A proline, followed directly by a glycine in a loop between two strands, was the landmark of this site on a bacterial HicB-like antitoxin domain protein. All structures and binding outcomes here came from a predictive model, and none was tested in an experiment.

The target sequence was: MPKSPTGFSLAIEYFREEDGRWLADIAALPGVTAYGRTRKQATAAVQALALRLIADRLEHGETVPGPMNVSFIAA

The starting antibody Fv was: VH: QVQLQESGAELVRPGASVKLSCKASGYTFTIYTMNWVKQRPGQGLEWIGNILTYRGIINYNQKFKDKATLTVDKSSNTAYIQLSSPTSEDSAVYYCTRPGAEPEYWGQGTTLTVSA VL: DIQLTQSPALMSASPGEKVTMTCSASSSVYYIYWYQQKPRSSPKPWIYLTSNLESGVPARFSGSGSGTSYSLTISSMEAEDAATYYCQQYQGRRLTFGGGTKLELK

Heavy and light chain residues carry H: and L:, target residues have no prefix, and numbering runs sequentially along each chain. Initially, both chains gathered around the Pro30 loop, the first heavy-chain loop lay against the helix bearing Leu53 and Asp56, and the third light-chain loop reached the strands at Glu13 and Asp25. Each round modified the best design so far, called the reference.

Round 1, H:Thr33→Asn/L:Gln91→Lys, left computed binding about level. Asparagine rested on Gly31 as threonine had. Lysine gave up glutamine's hydrogen bond and only grazed Glu13, while L:Tyr30 gained contact there. The starting design remained the reference.

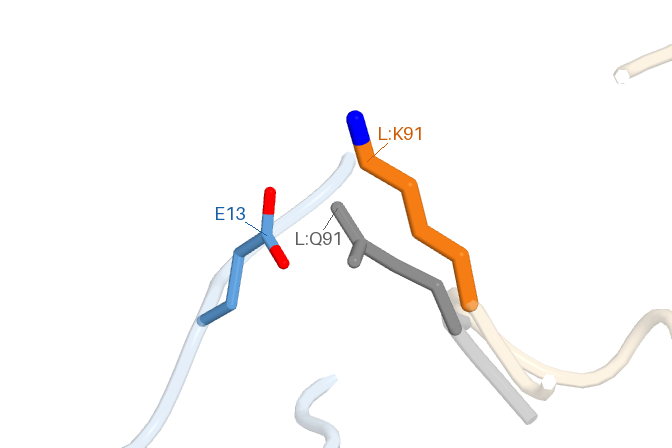
L:Gln91→Lys is shown beside Glu13, with the old side chain gray, the new one orange and the target blue. Only one of the repeated predictions is pictured each time, with dashes for its possible hydrogen bonds; only those that persist from model to model count as bonds in the text.

Round 2, H:Ile57→Ser/L:Tyr33→Arg, was expected to hurt badly. Isoleucine had lain against Tyr35 and tyrosine against Pro30, both nonpolar contacts that serine and arginine might struggle to reproduce. The model could not place this variant reliably, so that explanation remained tentative.

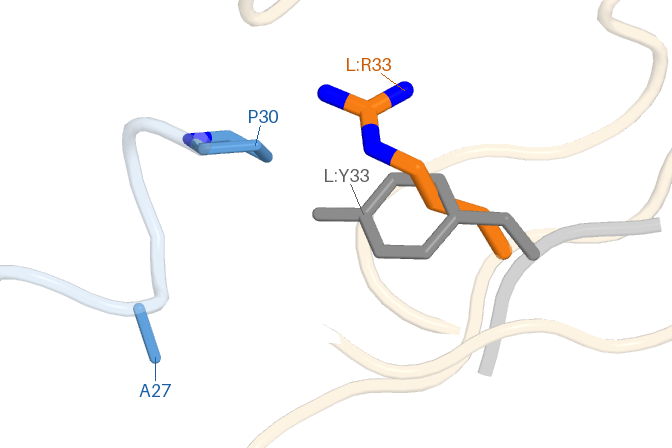
L:Tyr33→Arg is shown with Ala27 and Pro30.

In round 3, H:Tyr32→Leu/H:Leu52→Val/L:Tyr31→Trp had a negative predicted effect. The original residues had met, respectively, Leu53 and Asp56, Thr33 and Tyr35, and Ala27 and Ala28. Leucine could not supply tyrosine's hydrogen bond to Asp56, but the binding arrangement was too uncertain to read new contacts.

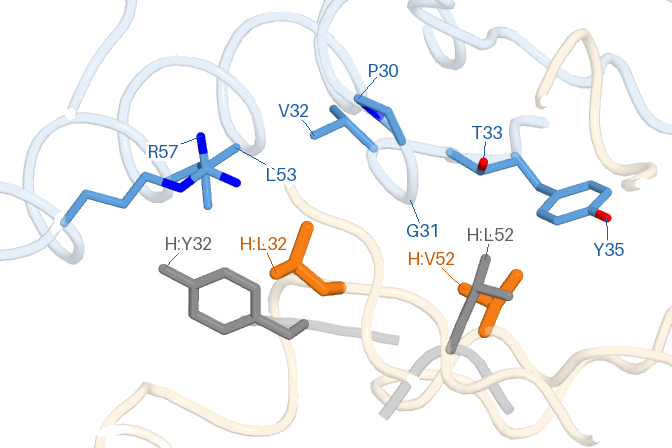
H:Tyr32→Leu/H:Leu52→Val is shown with Thr33, Tyr35 and Leu53.

With H:Pro103→Ser/L:Gln91→Lys in round 4, computed binding went up sharply. Proline had made no lasting contact, whereas serine hydrogen-bonded to Glu62. Lysine again traded its predecessor's hydrogen bond for a glancing touch, while H:Thr33 and L:Tyr90 gained bonds to the Gly31 backbone. Round 1 hinted that serine mattered more, though neither substitution was tried alone. Both entered the reference.

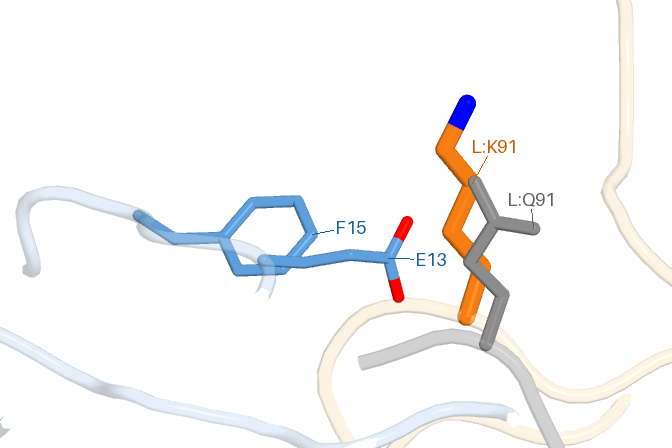
L:Gln91→Lys is shown with Glu13 and Phe15.

Round 5, H:Tyr54→Leu/H:Arg55→Tyr/L:Arg93→Gly, was expected to help. Neither heavy-chain position had held the target steadily. Now H:Leu54 brushed Leu49 and Arg52, while H:Tyr55 settled against Ala34 and Leu49 and hydrogen-bonded to the Ala45 backbone. An aromatic ring plausibly suited this nonpolar patch, perhaps outweighing L:Arg93's lost contacts with Leu23, Thr33 and Tyr35. All three substitutions were kept.

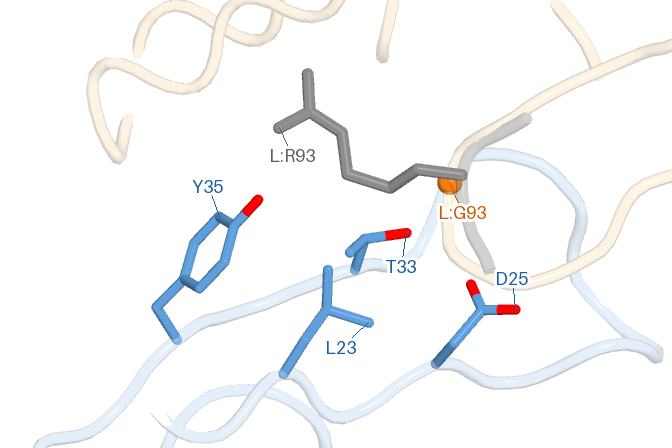
L:Arg93→Gly is shown with Leu23, Asp25, Thr33 and Tyr35.

For round 6, H:Tyr27→Arg/L:Tyr90→Phe, the predicted effect was negative. Arginine turned faint contacts into salt bridges with Asp56 and Glu62 and a hydrogen bond to His60. Phenylalanine stayed on Pro30 but lacked the hydroxyl that had bound the Gly31 backbone, and H:Thr33 lost its bond there too. The new charge pairs apparently could not compensate.

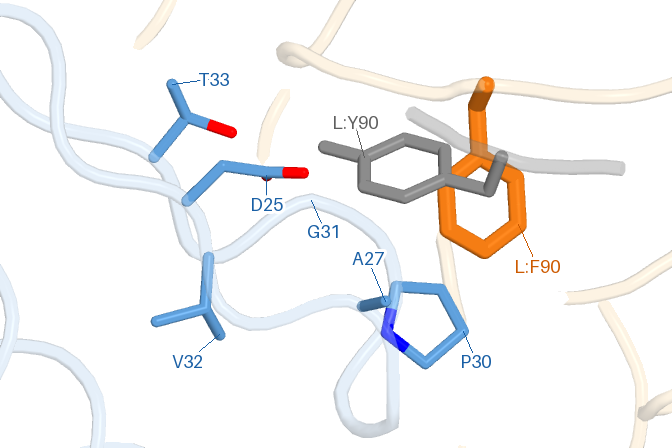
L:Tyr90→Phe is shown with Asp25, Pro30 and Gly31.

Round 7 introduced H:Thr53→Ala/H:Pro99→Asp/H:Ala101→Ser, and computed binding went up. H:Ala53, like the threonine, made no steady contact. Aspartate extended proline's contact with Pro30 to Gly31, and serine replaced a light touch with a hydrogen bond to the Ala28 backbone. Nearby, H:Glu102 gained a salt bridge to Arg57. Small polar groups seemed to fit against the target loop, and this design became the reference.

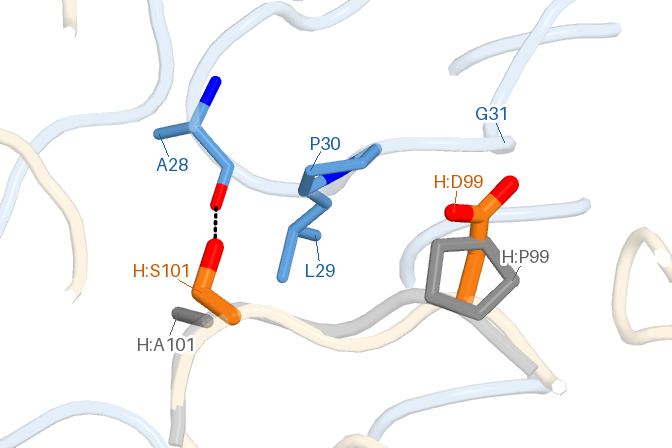
H:Pro99→Asp/H:Ala101→Ser is shown with Ala28, Pro30 and Gly31.

H:Tyr27→Phe/H:Leu52→Phe/L:Gly92→Arg, in round 8, was expected to hurt. H:Phe27 remained peripheral, while the other two positions strengthened slight contacts: H:Phe52 reached Leu49, and L:Arg92 met Phe15 and paired with Glu17. However, H:Ile31 left Leu49, H:Tyr32 left Arg57 and H:Tyr55 left Ala34, suggesting that added bulk displaced useful neighbors.

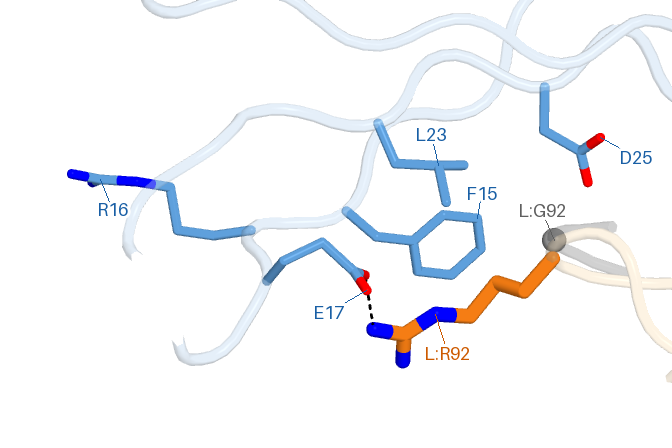
L:Gly92→Arg is shown with Phe15, Glu17 and Asp25.

Computed binding went down steeply with round 9, H:Tyr32→Asn/H:Leu52→Tyr/H:Gly100→Leu. H:Tyr32 had spanned Leu53, Asp56 and Arg57, hydrogen-bonding to Asp56 and the Leu53 backbone; asparagine merely bonded to Arg57. H:Tyr52 gained packing on Leu49, and H:Leu100 on Leu29, Leu53 and Arg57, but H:Tyr55 lost its hold on Ala34 and Ala45. The new packing seemed a poor exchange.

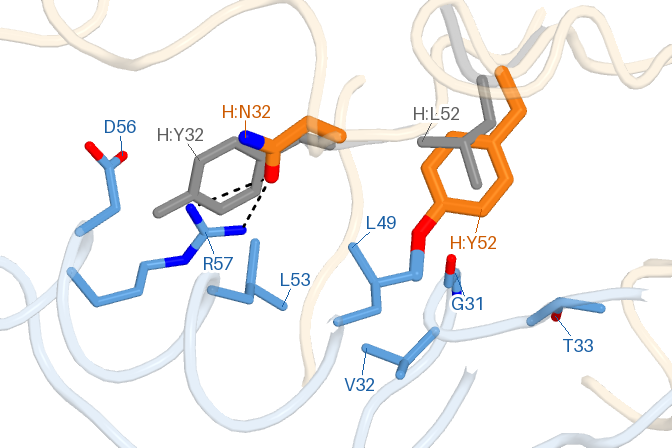
H:Tyr32→Asn/H:Leu52→Tyr is shown with Leu49, Leu53, Asp56 and Arg57.

Round 10, H:Gly26→His/H:Tyr32→Ile/H:Asp99→Tyr, had a strongly negative predicted effect. Histidine, like glycine, only skimmed His60. Isoleucine preserved packing on Leu53 without tyrosine's polar contacts. H:Tyr99 touched Pro30 but no longer Gly31, and the H:Ser101 bond to Ala28 and H:Glu102 bridge to Arg57 disappeared, possibly because the larger ring shifted their loop.

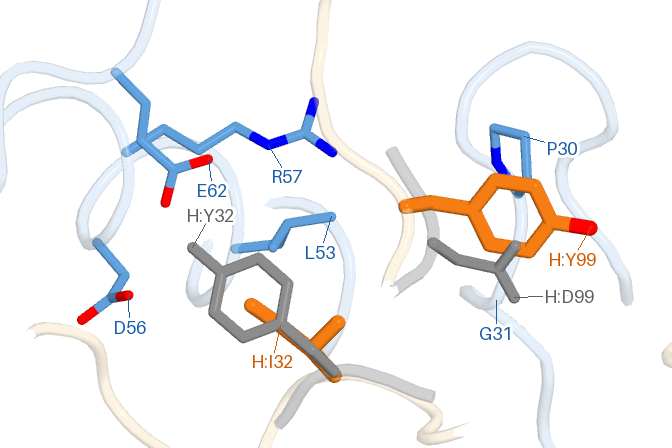
H:Tyr32→Ile/H:Asp99→Tyr is shown with Pro30, Gly31, Leu53 and Asp56.

In round 11, H:Thr28→Leu/H:Asp99→Asn/L:Tyr33→Arg was expected to hurt. Asparagine preserved aspartate's contacts. Leucine kept the backbone bond to Asp56 but lost the one from threonine's hydroxyl. Arginine made no stable contact where tyrosine had covered Pro30 and bonded to the Ala27 backbone. Either loss could have contributed.

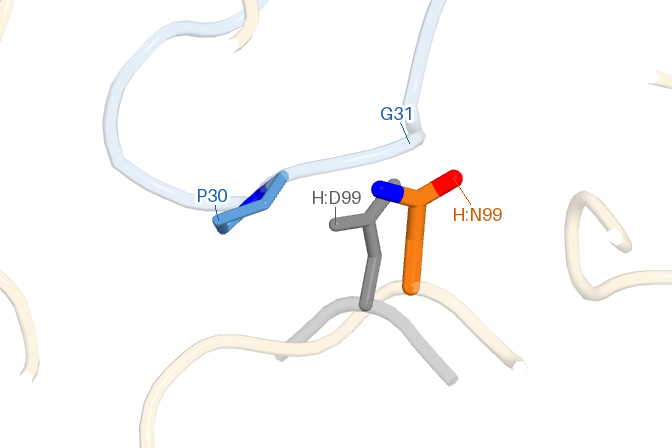
H:Asp99→Asn is shown with Pro30 and Gly31.

Round 12 brought H:Gly100→Val/H:Ser101→Thr/L:Tyr90→Ser, and computed binding went down. Valine pressed on Pro30, which glycine had only brushed, but threonine failed to retain serine's bond to Ala28. L:Ser90 scarcely reached the target, whereas tyrosine had covered Asp25, Ala27, Pro30 and Gly31 and hydrogen-bonded to Asp25 and Gly31. Together with round 6, this suggested that both ring and hydroxyl mattered.

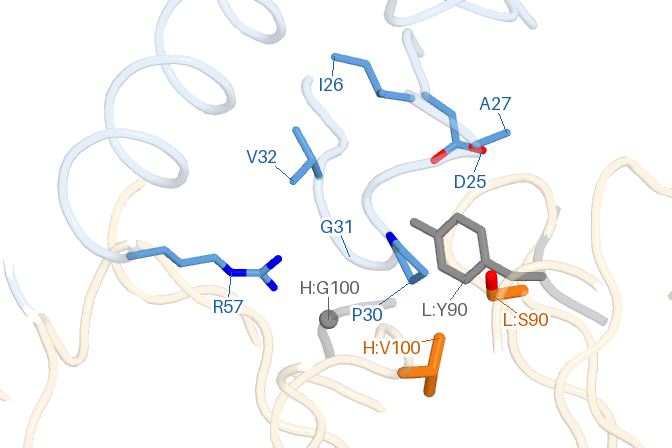
L:Tyr90→Ser/H:Gly100→Val is shown with Asp25, Ala27, Pro30 and Gly31.

The predicted effect of round 13, H:Tyr32→Leu/L:Lys91→His/L:Gly92→Arg, was large and negative. Leucine retained only Leu53 among tyrosine's partners. Histidine kept contact with Phe15 but lost the Glu13 salt bridge that lysine had by then formed. L:Arg92 again reached Phe15 and Glu17, apparently too little to offset those losses.

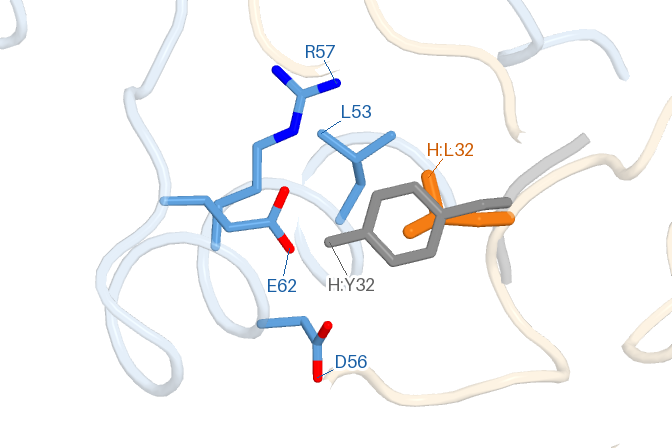
H:Tyr32→Leu is shown with Leu53, Asp56 and Arg57.

Round 14, H:Gly26→Pro/H:Tyr32→Met/H:Tyr55→Val, was expected to hurt greatly. Proline firmed up a faint contact with His60. Methionine lay on Leu53 and Asp56 without tyrosine's hydrogen bonds, and valine lost the Ala34, Ala45 and Leu49 patch. Both helix-facing positions seemed to need a long side chain with a polar tip.

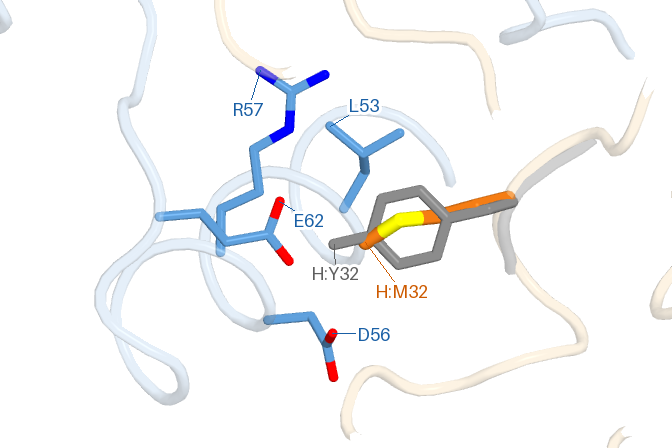
H:Tyr32→Met is shown with Leu53, Asp56 and Arg57.

With H:Leu54→Asp/L:Leu49→Gly in round 15, computed binding went down. Aspartate converted packing on Arg52 into a salt bridge, while glycine abandoned Ala28, and H:Ser101 lost its bond to that residue. Salt bridges must pay for shedding water, so this one may have returned less than the Ala28 contacts had.

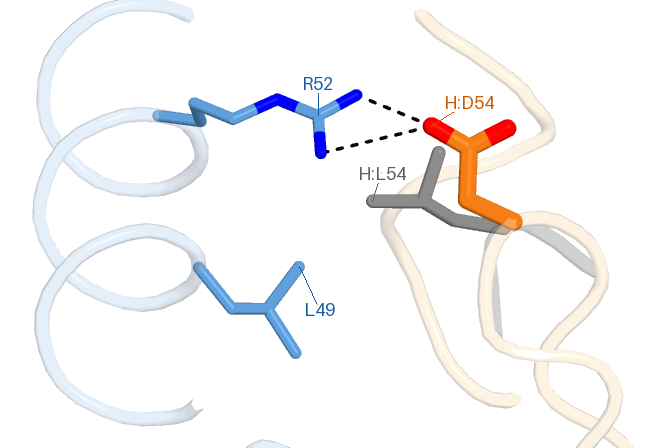
H:Leu54→Asp is shown with Leu49 and Arg52.

Round 16, H:Tyr55→Asp/H:Ser103→Lys/L:Gly92→Val, had a heavily negative predicted effect. Aspartate disengaged from tyrosine's nonpolar patch. Lysine lost serine's contacts with Arg57 and Glu62, perhaps because it was too long or was repelled by the arginine. Valine improved on glycine's slight contacts with Phe15, Leu23 and Asp25, yet the Ala28 contacts were lost again.

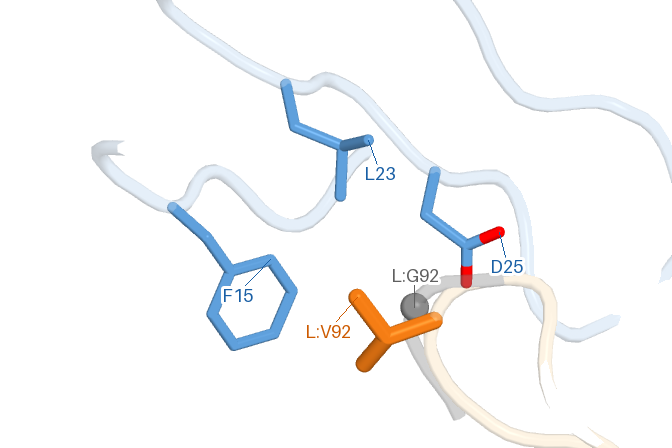
L:Gly92→Val is shown with Phe15, Leu23 and Asp25.

The best design was the round 7 reference, which combined the substitutions of rounds 4, 5 and 7. Its computed binding was far above the start, and its interface was modelled with confidence.

Its sequence was: VH: QVQLQESGAELVRPGASVKLSCKASGYTFTIYTMNWVKQRPGQGLEWIGNILALYGIINYNQKFKDKATLTVDKSSNTAYIQLSSPTSEDSAVYYCTRDGSESEYWGQGTTLTVSA VL: DIQLTQSPALMSASPGEKVTMTCSASSSVYYIYWYQQKPRSSPKPWIYLTSNLESGVPARFSGSGSGTSYSLTISSMEAEDAATYYCQQYKGGRLTFGGGTKLELK

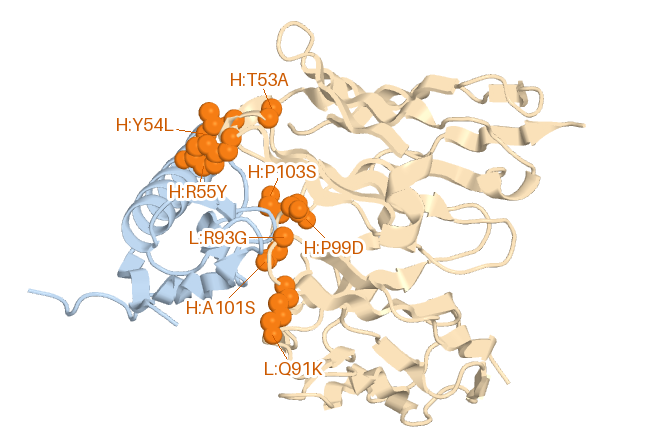
The whole final complex is shown with the target pale blue, the binder pale orange and the substituted side chains as orange spheres.

Because substitutions came in groups, the preferences at individual positions were inferences. Above all, the predictions favored tyrosines that packed and hydrogen-bonded at once: H:Tyr32 at Leu53 and Asp56, H:Tyr55 at Ala34, Ala45 and Leu49, and L:Tyr33 and L:Tyr90 around Pro30. They also favored small hydroxyl side chains, with H:Thr28 at Asp56, H:Ser101 at Ala28 and H:Ser103 at Glu62, and a nonpolar L:Leu49 against Ala28. Complementary charges completed the modelled interface, pairing H:Arg98 with Glu62, H:Glu102 with Arg57 and L:Lys91 with Glu13. The predictions argued against replacing those tyrosines, adding bulk at H:Leu52, H:Gly100 or L:Gly92, and buying new salt bridges at the cost of established packing and backbone hydrogen bonds.